Q: What is the target, and where does the binder sit on it?

A: It is a DUF402 domain-containing protein from Streptomyces, possibly just one domain. A 75-residue minibinder pairs its first strand with a target strand and covers the neighbouring helices and loops.

Q: Here is the target sequence: MTGHLVHHAVEITLTRPAAPGEIRHARHRVPLAANADRTRLMVVHSAHGPGRALHGLRRRLGPWLPIDVLTTHYPDRHGQVLLNVDLDSATHEVLCRDASALGQRPQDVLGRRVRAALDRDARERAERLEDRLASLLAHHTPEEVLASAARRVGCRHHRCAPPAP

And here is the starting binder: MKTTRYSIKVPSSFLELAKEKGGVVPLTTEDGDQKIFLYEDDEIPLVDKDSSEELKEKALKKFNKFFLKLLLNKN

Predicted starting complex, target first:
Amino acid sequence: MTGHLVHHAVEITLTRPAAPGEIRHARHRVPLAANADRTRLMVVHSAHGPGRALHGLRRRLGPWLPIDVLTTHYPDRHGQVLLNVDLDSATHEVLCRDASALGQRPQDVLGRRVRAALDRDARERAERLEDRLASLLAHHTPEEVLASAARRVGCRHHRCAPPAP
Amino acid sequence: MKTTRYSIKVPSSFLELAKEKGGVVPLTTEDGDQKIFLYEDDEIPLVDKDSSEELKEKALKKFNKFFLKLLLNKN
Repeated sequence: MTGHLVHHAVEITLTRPAAPGEIRHARHRVPLAANADRTRLMVVHSAHGPGRALHGLRRRLGPWLPIDVLTTHYPDRHGQVLLNVDLDSATHEVLCRDASALGQRPQDVLGRRVRAALDRDARERAERLEDRLASLLAHHTPEEVLASAARRVGCRHHRCAPPAP
Repeated sequence: MKTTRYSIKVPSSFLELAKEKGGVVPLTTEDGDQKIFLYEDDEIPLVDKDSSEELKEKALKKFNKFFLKLLLNKN
């Protein structure tokens, strides 16, 4: 892996069902999914590796939730997640027709189209970033923008909590 | 409704794309349990094998709506 931030799918098993208020408070800190009886939660969390994801989540949520076990399900060691896709008949027919026309298996077409969509989204996000930077520079100096960005990714000072108080 | 299942491996960035564009993130745990995050306003139900059939169907329809658009977008 490149040491870049990746999205980890982490399952959180609780020692007891969480109270609704506990879930509500936890959701203010981290968007999390909860099952019906509030005994299992799941979070998609960005981190450089699975150990950092588990440690970070335990630190952020442990004071508020009765955490028993944290388990990372994804990504695997190659940065990938397993995706089960239940396609309805209409969508399946479109996929199979396209695969036949390409001389390829439906599974291979599916994977390639997902990767193409990811590439397209990354390009669109890059374009939006450039547009937002242009808007910021209409109201801020380049030095201000760079200083703010440096604080968010890592700063020389311990002034990374001014919005808290 | 009859469905056909495919299992594929995709980059983990797909989770964020599906969340942002589809509001539904289906994934499978290592033990084979299908889990779906269903993003409804401030609620994020975890939809799994023990969820109601109504909730499972809702999550499936939302994901298929998103995924069909993704399949048809060929750029």

How is each replacement judged?

A: All structures and outcomes here are computed predictions, with nothing measured in a lab.

Q: Binder I8 touches target L83 and L110, F14 touches target L83, V114 and L118, and L46 lies against target A33 to N35 and M42. What happens to binding with I8V+F14R+L46V?

A: It is predicted to get far weaker, and no reliable pose emerges. Arginine probably suits that hydrophobic patch poorly, but the shorter valines could share the blame. The start remains the current lead.

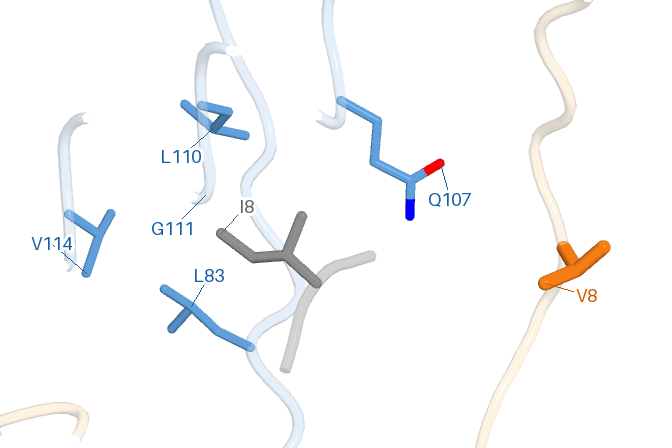
I8V overlaid on the earlier pose near target L83 and L110, with the old side chain gray, the new one orange and target residues blue. The close-ups each come from a single predicted structure, whose polar contacts are dashed; the text counts only contacts that most of the models share.

Q: In the first strand, V10 pairs backbones with target V81 and touches target L83 and V114. Would V10H help or hurt?

A: Hurt, and badly, in the prediction, which cannot place the binder with confidence. A larger, polar ring probably fits poorly among those nonpolar side chains.

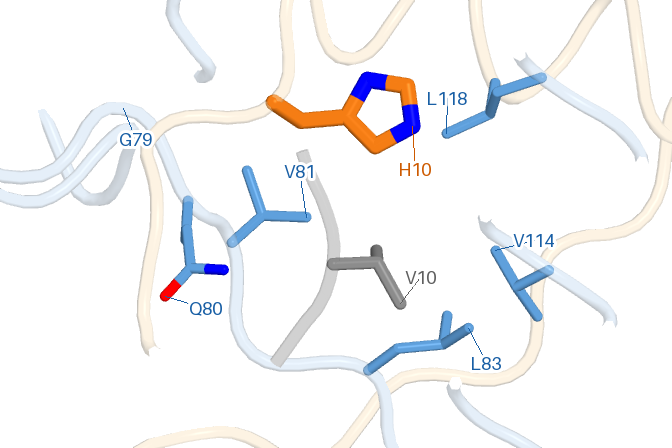
V10H overlaid on the earlier pose, with target V81, L83 and V114.

Q: S12, in the first helix, touches target H7 and P75 and shares a backbone hydrogen bond with target G79. Tell me if S12L compromises binding.

A: No, predicted binding is about the same. Leucine keeps those contacts and adds target V81, while binder T28 loses a bond to target Y74. The position seems to have spare room, but serine stays.

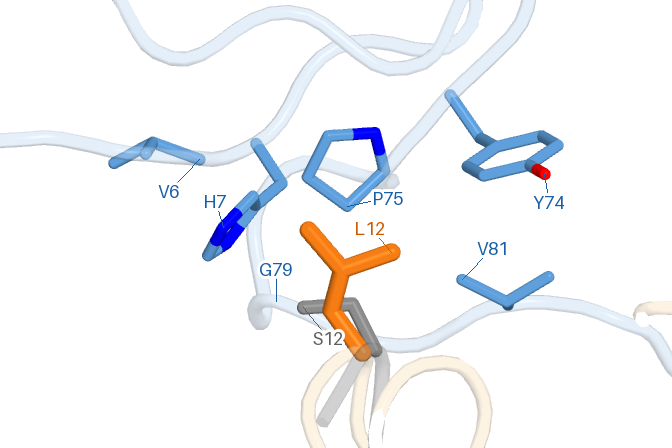
S12L with target H7, P75, G79 and V81.

Q: Loop residue T3 rests on target D86 and L87. In which direction does T3W push binding?

A: Nowhere much, as modelled, so it is not kept. Tryptophan also reaches target D88, but a large ring probably gains little beside acidic side chains.

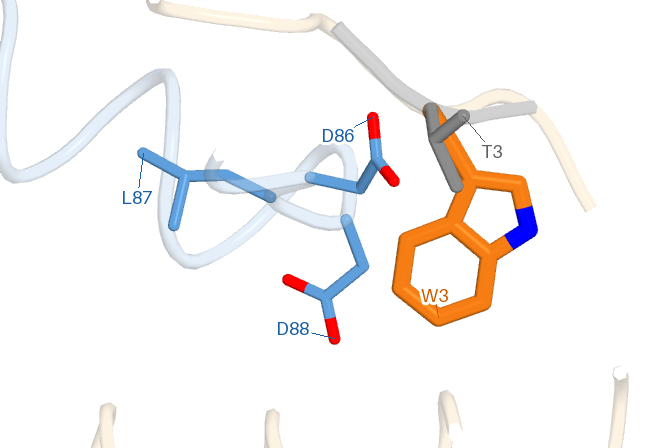
T3W with target D86, L87 and D88.

Q: Helix residue E20 sits near the like charge of target D121, loop residue E30 grazes target H73, and F37, in the third strand, touches target A33 and M42 to V44. What happens with E20S+E30P+F37L?

A: Predicted binding improves, and this becomes the current lead. S20 has no lasting contact, P30 settles against target H73, and L37 keeps target A33 and M42. Binder K21 gains a salt bridge to target D121. Relief of charge repulsion or a stiffer loop could explain the gain, though no replacement can be credited alone.

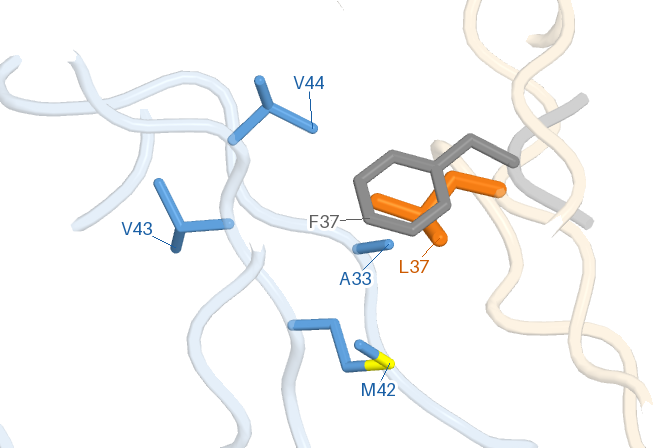
F37L with target A33, M42, V43 and V44.

Q: Loop residue Y39 leans on target P31. Would Y39L help or hurt?

A: It is expected to hurt. Leucine touches target L32 instead, and binder K21 loses its bridge to target D121. Aromatic rings often stack well on proline, which may favor tyrosine here.

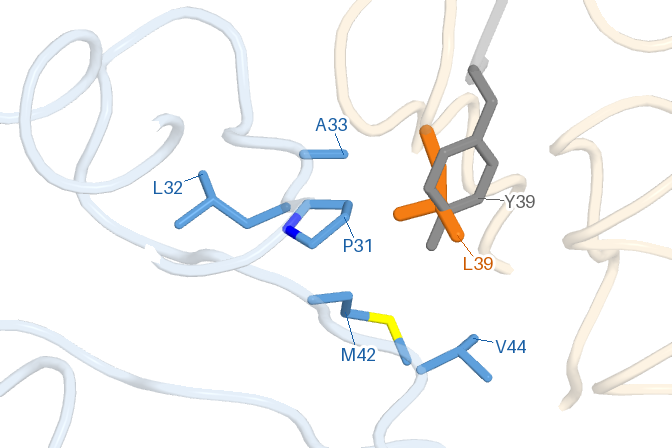
Y39L with target P31, L32 and A33.

Q: K21 bridges to target D121 near target R128, loop residue D42 brushes target R27, and F67, in the second helix, touches target V85, L110 and V114. Does K21R+D42T+F67D compromise binding?

A: Yes, severely in the prediction, leaving no dependable pose. A carboxylate facing hydrophobic residues is the likeliest cause, although this step does not isolate it.

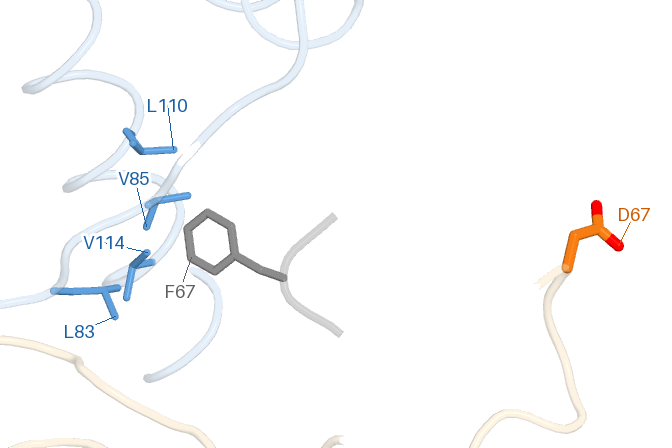
F67D overlaid on the earlier pose, with target V85, L110 and V114.

Q: K9 forms a salt bridge with target D76 and touches target Q80 and L82. E16 touches target H7, and D50 skims target R40. Which way does K9I+E16D+D50S push binding?

A: Far downward, as computed. I9 keeps only target Q80, D16 hydrogen-bonds to target H7, and S50 makes no stable contact. Losing lysine's charge and reach may matter most, but the effects cannot be separated.

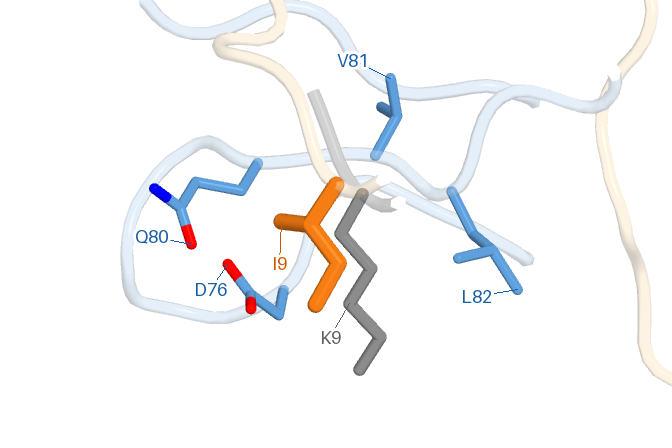
K9I with target D76, Q80 and L82.

Q: Y6 nestles among target L87, L95, P106, Q107 and L110 and hydrogen-bonds to target H92. F14 touches target L83, V114 and L118, and E16 meets target H7. What happens with Y6I+F14L+E16D?

A: Predicted binding gets much weaker, with no trustworthy pose. Isoleucine lacks tyrosine's reach and hydroxyl, so it probably underfills that pocket. The other replacements may add to the loss.

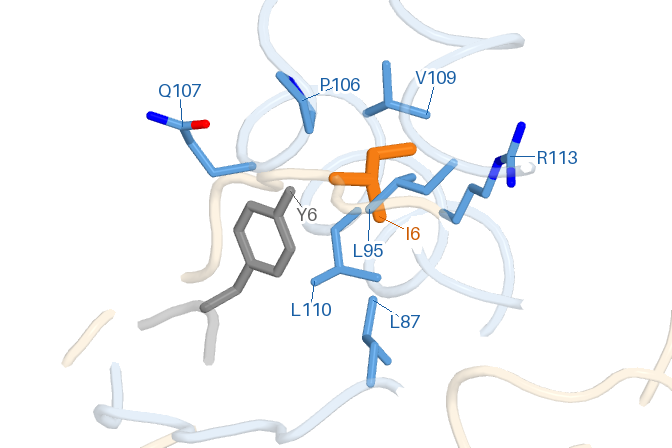
Y6I overlaid on the earlier pose, with target L87, L95, P106 and L110.

Q: In the binder's long loop, Y39 touches target P31, I44 touches target R27 and P31 to A33, and L46 touches target A33 to N35, L41 and M42. Would Y39F+I44V+L46F help or hurt?

A: Hurt, according to the prediction. F39 spreads over target P31 to A33, and F46 trades target L41 for R40, but binder V44 holds no steady contact. The aromatic contacts may not make up for that lost grip.

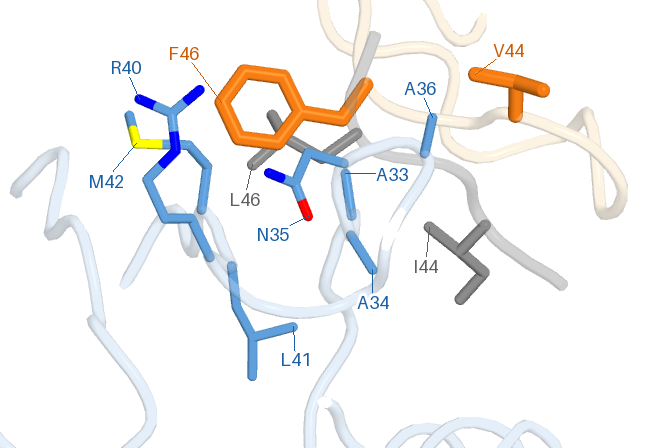
I44V+L46F with target A33, A34, N35, R40 and M42.

Q: I44 also pairs backbones with target A34. Tell me if I44V alone compromises binding.

A: Yes, modelled binding falls sharply and the pose becomes uncertain. Isoleucine's extra carbon seems important for seating this loop. The loss was milder alongside Y39F+L46F, so those replacements may partly compensate.

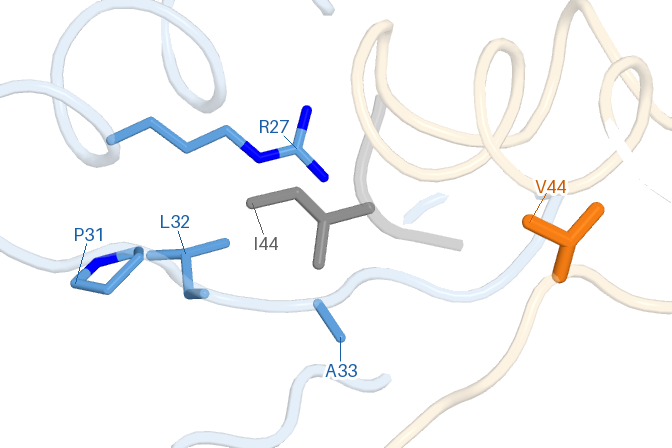
I44V overlaid on the earlier pose, with target R27, P31, L32 and A33.

Q: F63, in the second helix, has no consistent target contact in the current lead. In which direction does F63V push binding?

A: Upward in the prediction, so it joins the current lead. V63 has no consistent contact either. Elsewhere, binder L15 gains target H8 and A9, and binder Q34 bonds to the backbone of target N84, while salt bridges to target D121 and E11 disappear. The contacts give no direct explanation; a smaller side chain may let the binder settle differently.

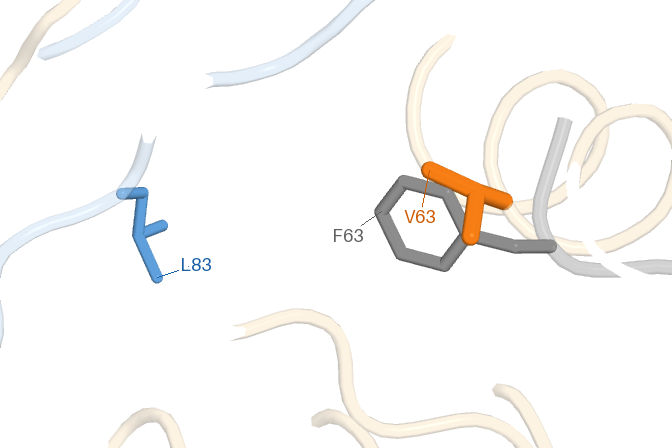
F63V with target L83.

Q: S7 hydrogen-bonds to target N84, F14 now touches target L83 and V114, and D48 just reaches target N35. What happens if we go with S7Y+F14L+D48A?

A: Binding is predicted to weaken greatly, without a credible pose. Tyrosine may crowd the paired strands. F14L also appeared in an earlier large loss, which makes it a suspect, though it is not isolated in either step.

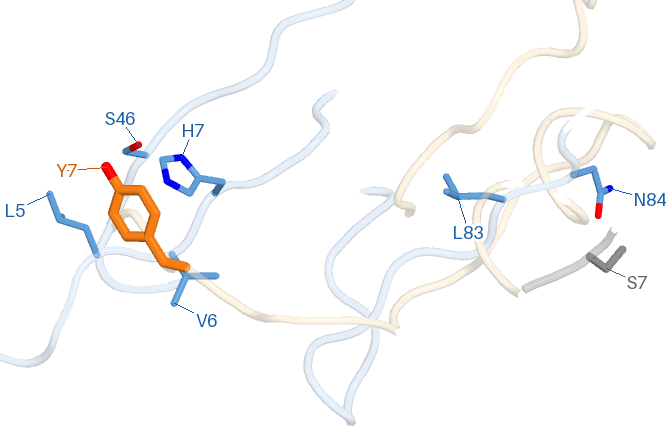
S7Y overlaid on the earlier pose, with target L83 and N84.

Q: N64, in the second helix, hydrogen-bonds to target T91 and the backbone of target D86 and D88. Would N64I help or hurt?

A: Hurt, by a wide computed margin, and the binder's placement becomes unclear. Isoleucine's side chain cannot form those bonds, which probably fasten the helix to the target.

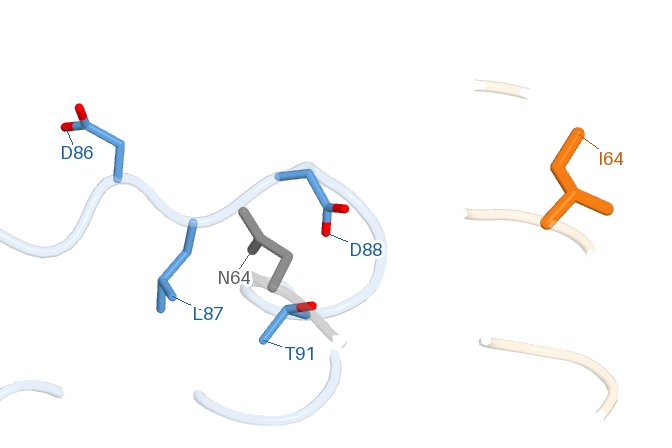
N64I overlaid on the earlier pose, with target D86, D88 and T91.

Q: F67 now rests on target V85 and L110. Does F67R compromise binding?

A: Yes, heavily, as modelled. The pose shifts, R67 finds no steady partner, and binder L15 loses target H7, H8 and V81. Together with the step containing F67D, this suggests that the patch disfavors either charge.

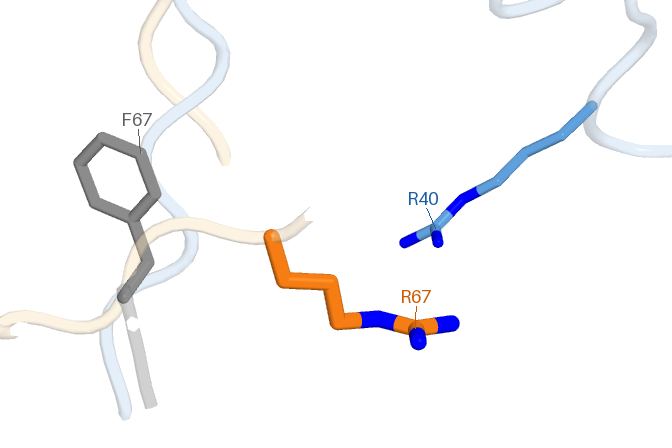
F67R with the old binder overlaid on the new pose, near target R40.

Q: S7 bonds to target N84, while in the helices L17 touches target A117, L118 and D121, and L60 touches target D86. Where does S7V+L17Y+L60I push binding?

A: Nowhere; predicted binding stays about level, and the current lead stands. V7 touches target L82, Y17 keeps the same partners, and I60 only grazes target D86. Serine's hydrogen bond looks dispensable here, though gains and losses could be cancelling.

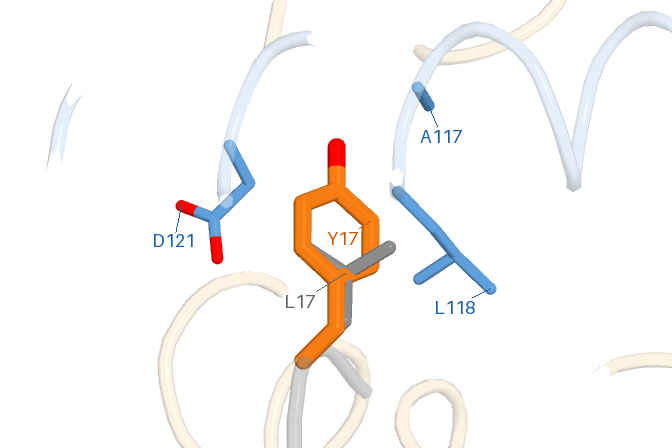
L17Y with target A117, L118 and D121.

Q: K35, in the third strand, lies against target M42. What happens with K35M?

A: Nothing really; computed binding is roughly unchanged, and lysine stays. M35 still touches target M42, and binder D33 gains a salt bridge to target R40. A long, flexible side chain seems sufficient, charged or not.

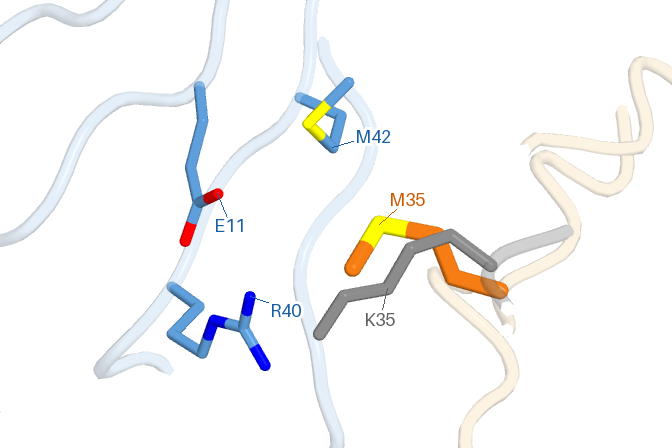
K35M with target E11, R40 and M42.

Q: In the first strand, T4 pairs backbones with target L87 and touches target H92. Would T4V help or hurt?

A: It is predicted to hurt a great deal. V4 keeps both contacts, although binder L15 loses target H8 and A9, and binder V25 loses target V44. Threonine's hydroxyl may matter, but the local contacts do not explain so large a drop.

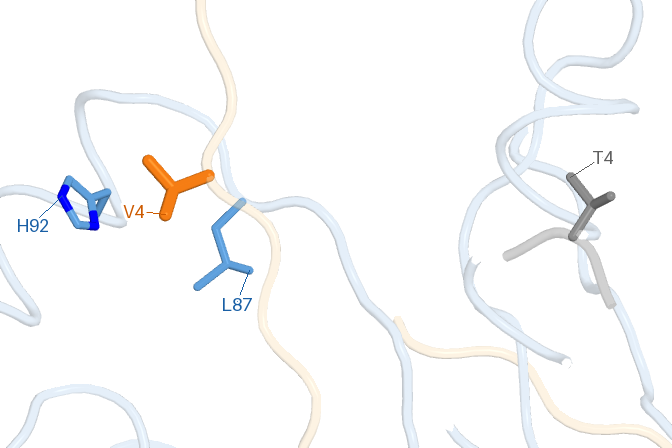
T4V with the old binder overlaid on the new pose, near target L87 and H92.

Q: V10 touches target L83 and V114, Q34 bonds to the backbone of target N84, and I44 pairs backbones with target A34. Tell me if V10I+Q34E+I44P compromises binding.

A: Yes, predicted binding is far weaker, with no convincing pose. Proline lacks a backbone amide hydrogen and could disrupt the loop's pairing. Crowding from I10 or the loss of glutamine's hydrogen-bond donor could also contribute.

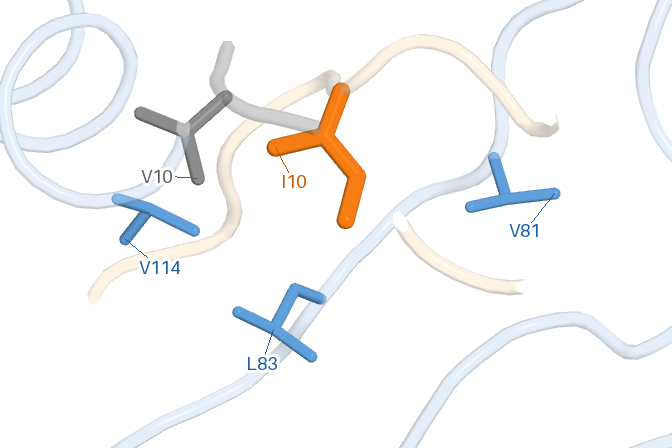
V10I with target V81, L83 and V114.

Q: Which design ranks best overall?

A: The one carrying E20S+E30P+F37L+F63V. It is predicted to bind far better than the start, with a confidently modelled interface.

Its sequence is: MKTTRYSIKVPSSFLELAKSKGGVVPLTTPDGDQKILLYEDDEIPLVDKDSSEELKEKALKKVNKFFLKLLLNKN

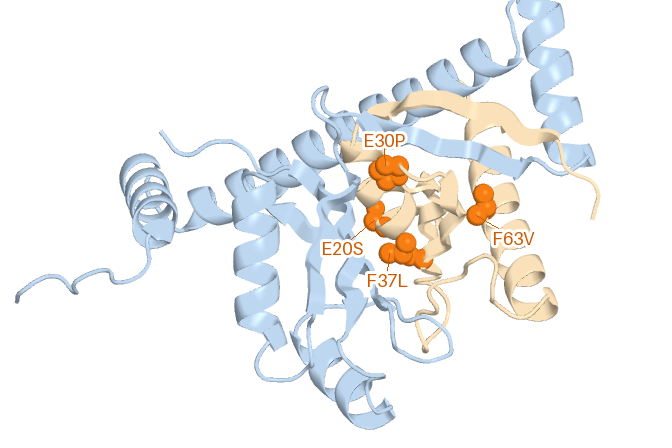
The final complex, with the target pale blue, the binder pale orange and side chains that differ from the start as orange spheres.

Q: What does this target want from a binder?

A: The predictions favor a strand whose T4, Y6, I8 and V10 pair backbones with target L87, V85, L83 and V81. They prefer threonine to valine at binder position 4, and a compact nonpolar residue at 10. Binder Y6, F14 and F67 cover the hydrophobic surface around target L110 and V114, and binder K9 meets target D76, though the evidence for Y6, K9 and F14 comes from combined replacements.

Beyond the strand, they favor isoleucine at 44 and probably an aromatic ring at 39 against the target's P31 loop, plus a hydrogen-bonding asparagine at 64. Valine is preferred to phenylalanine at 63, and S20, P30 and L37 are favored as a group. Binder positions 3, 12 and 35 appear more forgiving.

For predicted binding, avoid putting charged or polar groups against the hydrophobic surface, shortening I44, or removing the polar groups of T4 and N64. Even a conservative-looking replacement can carry a large predicted cost.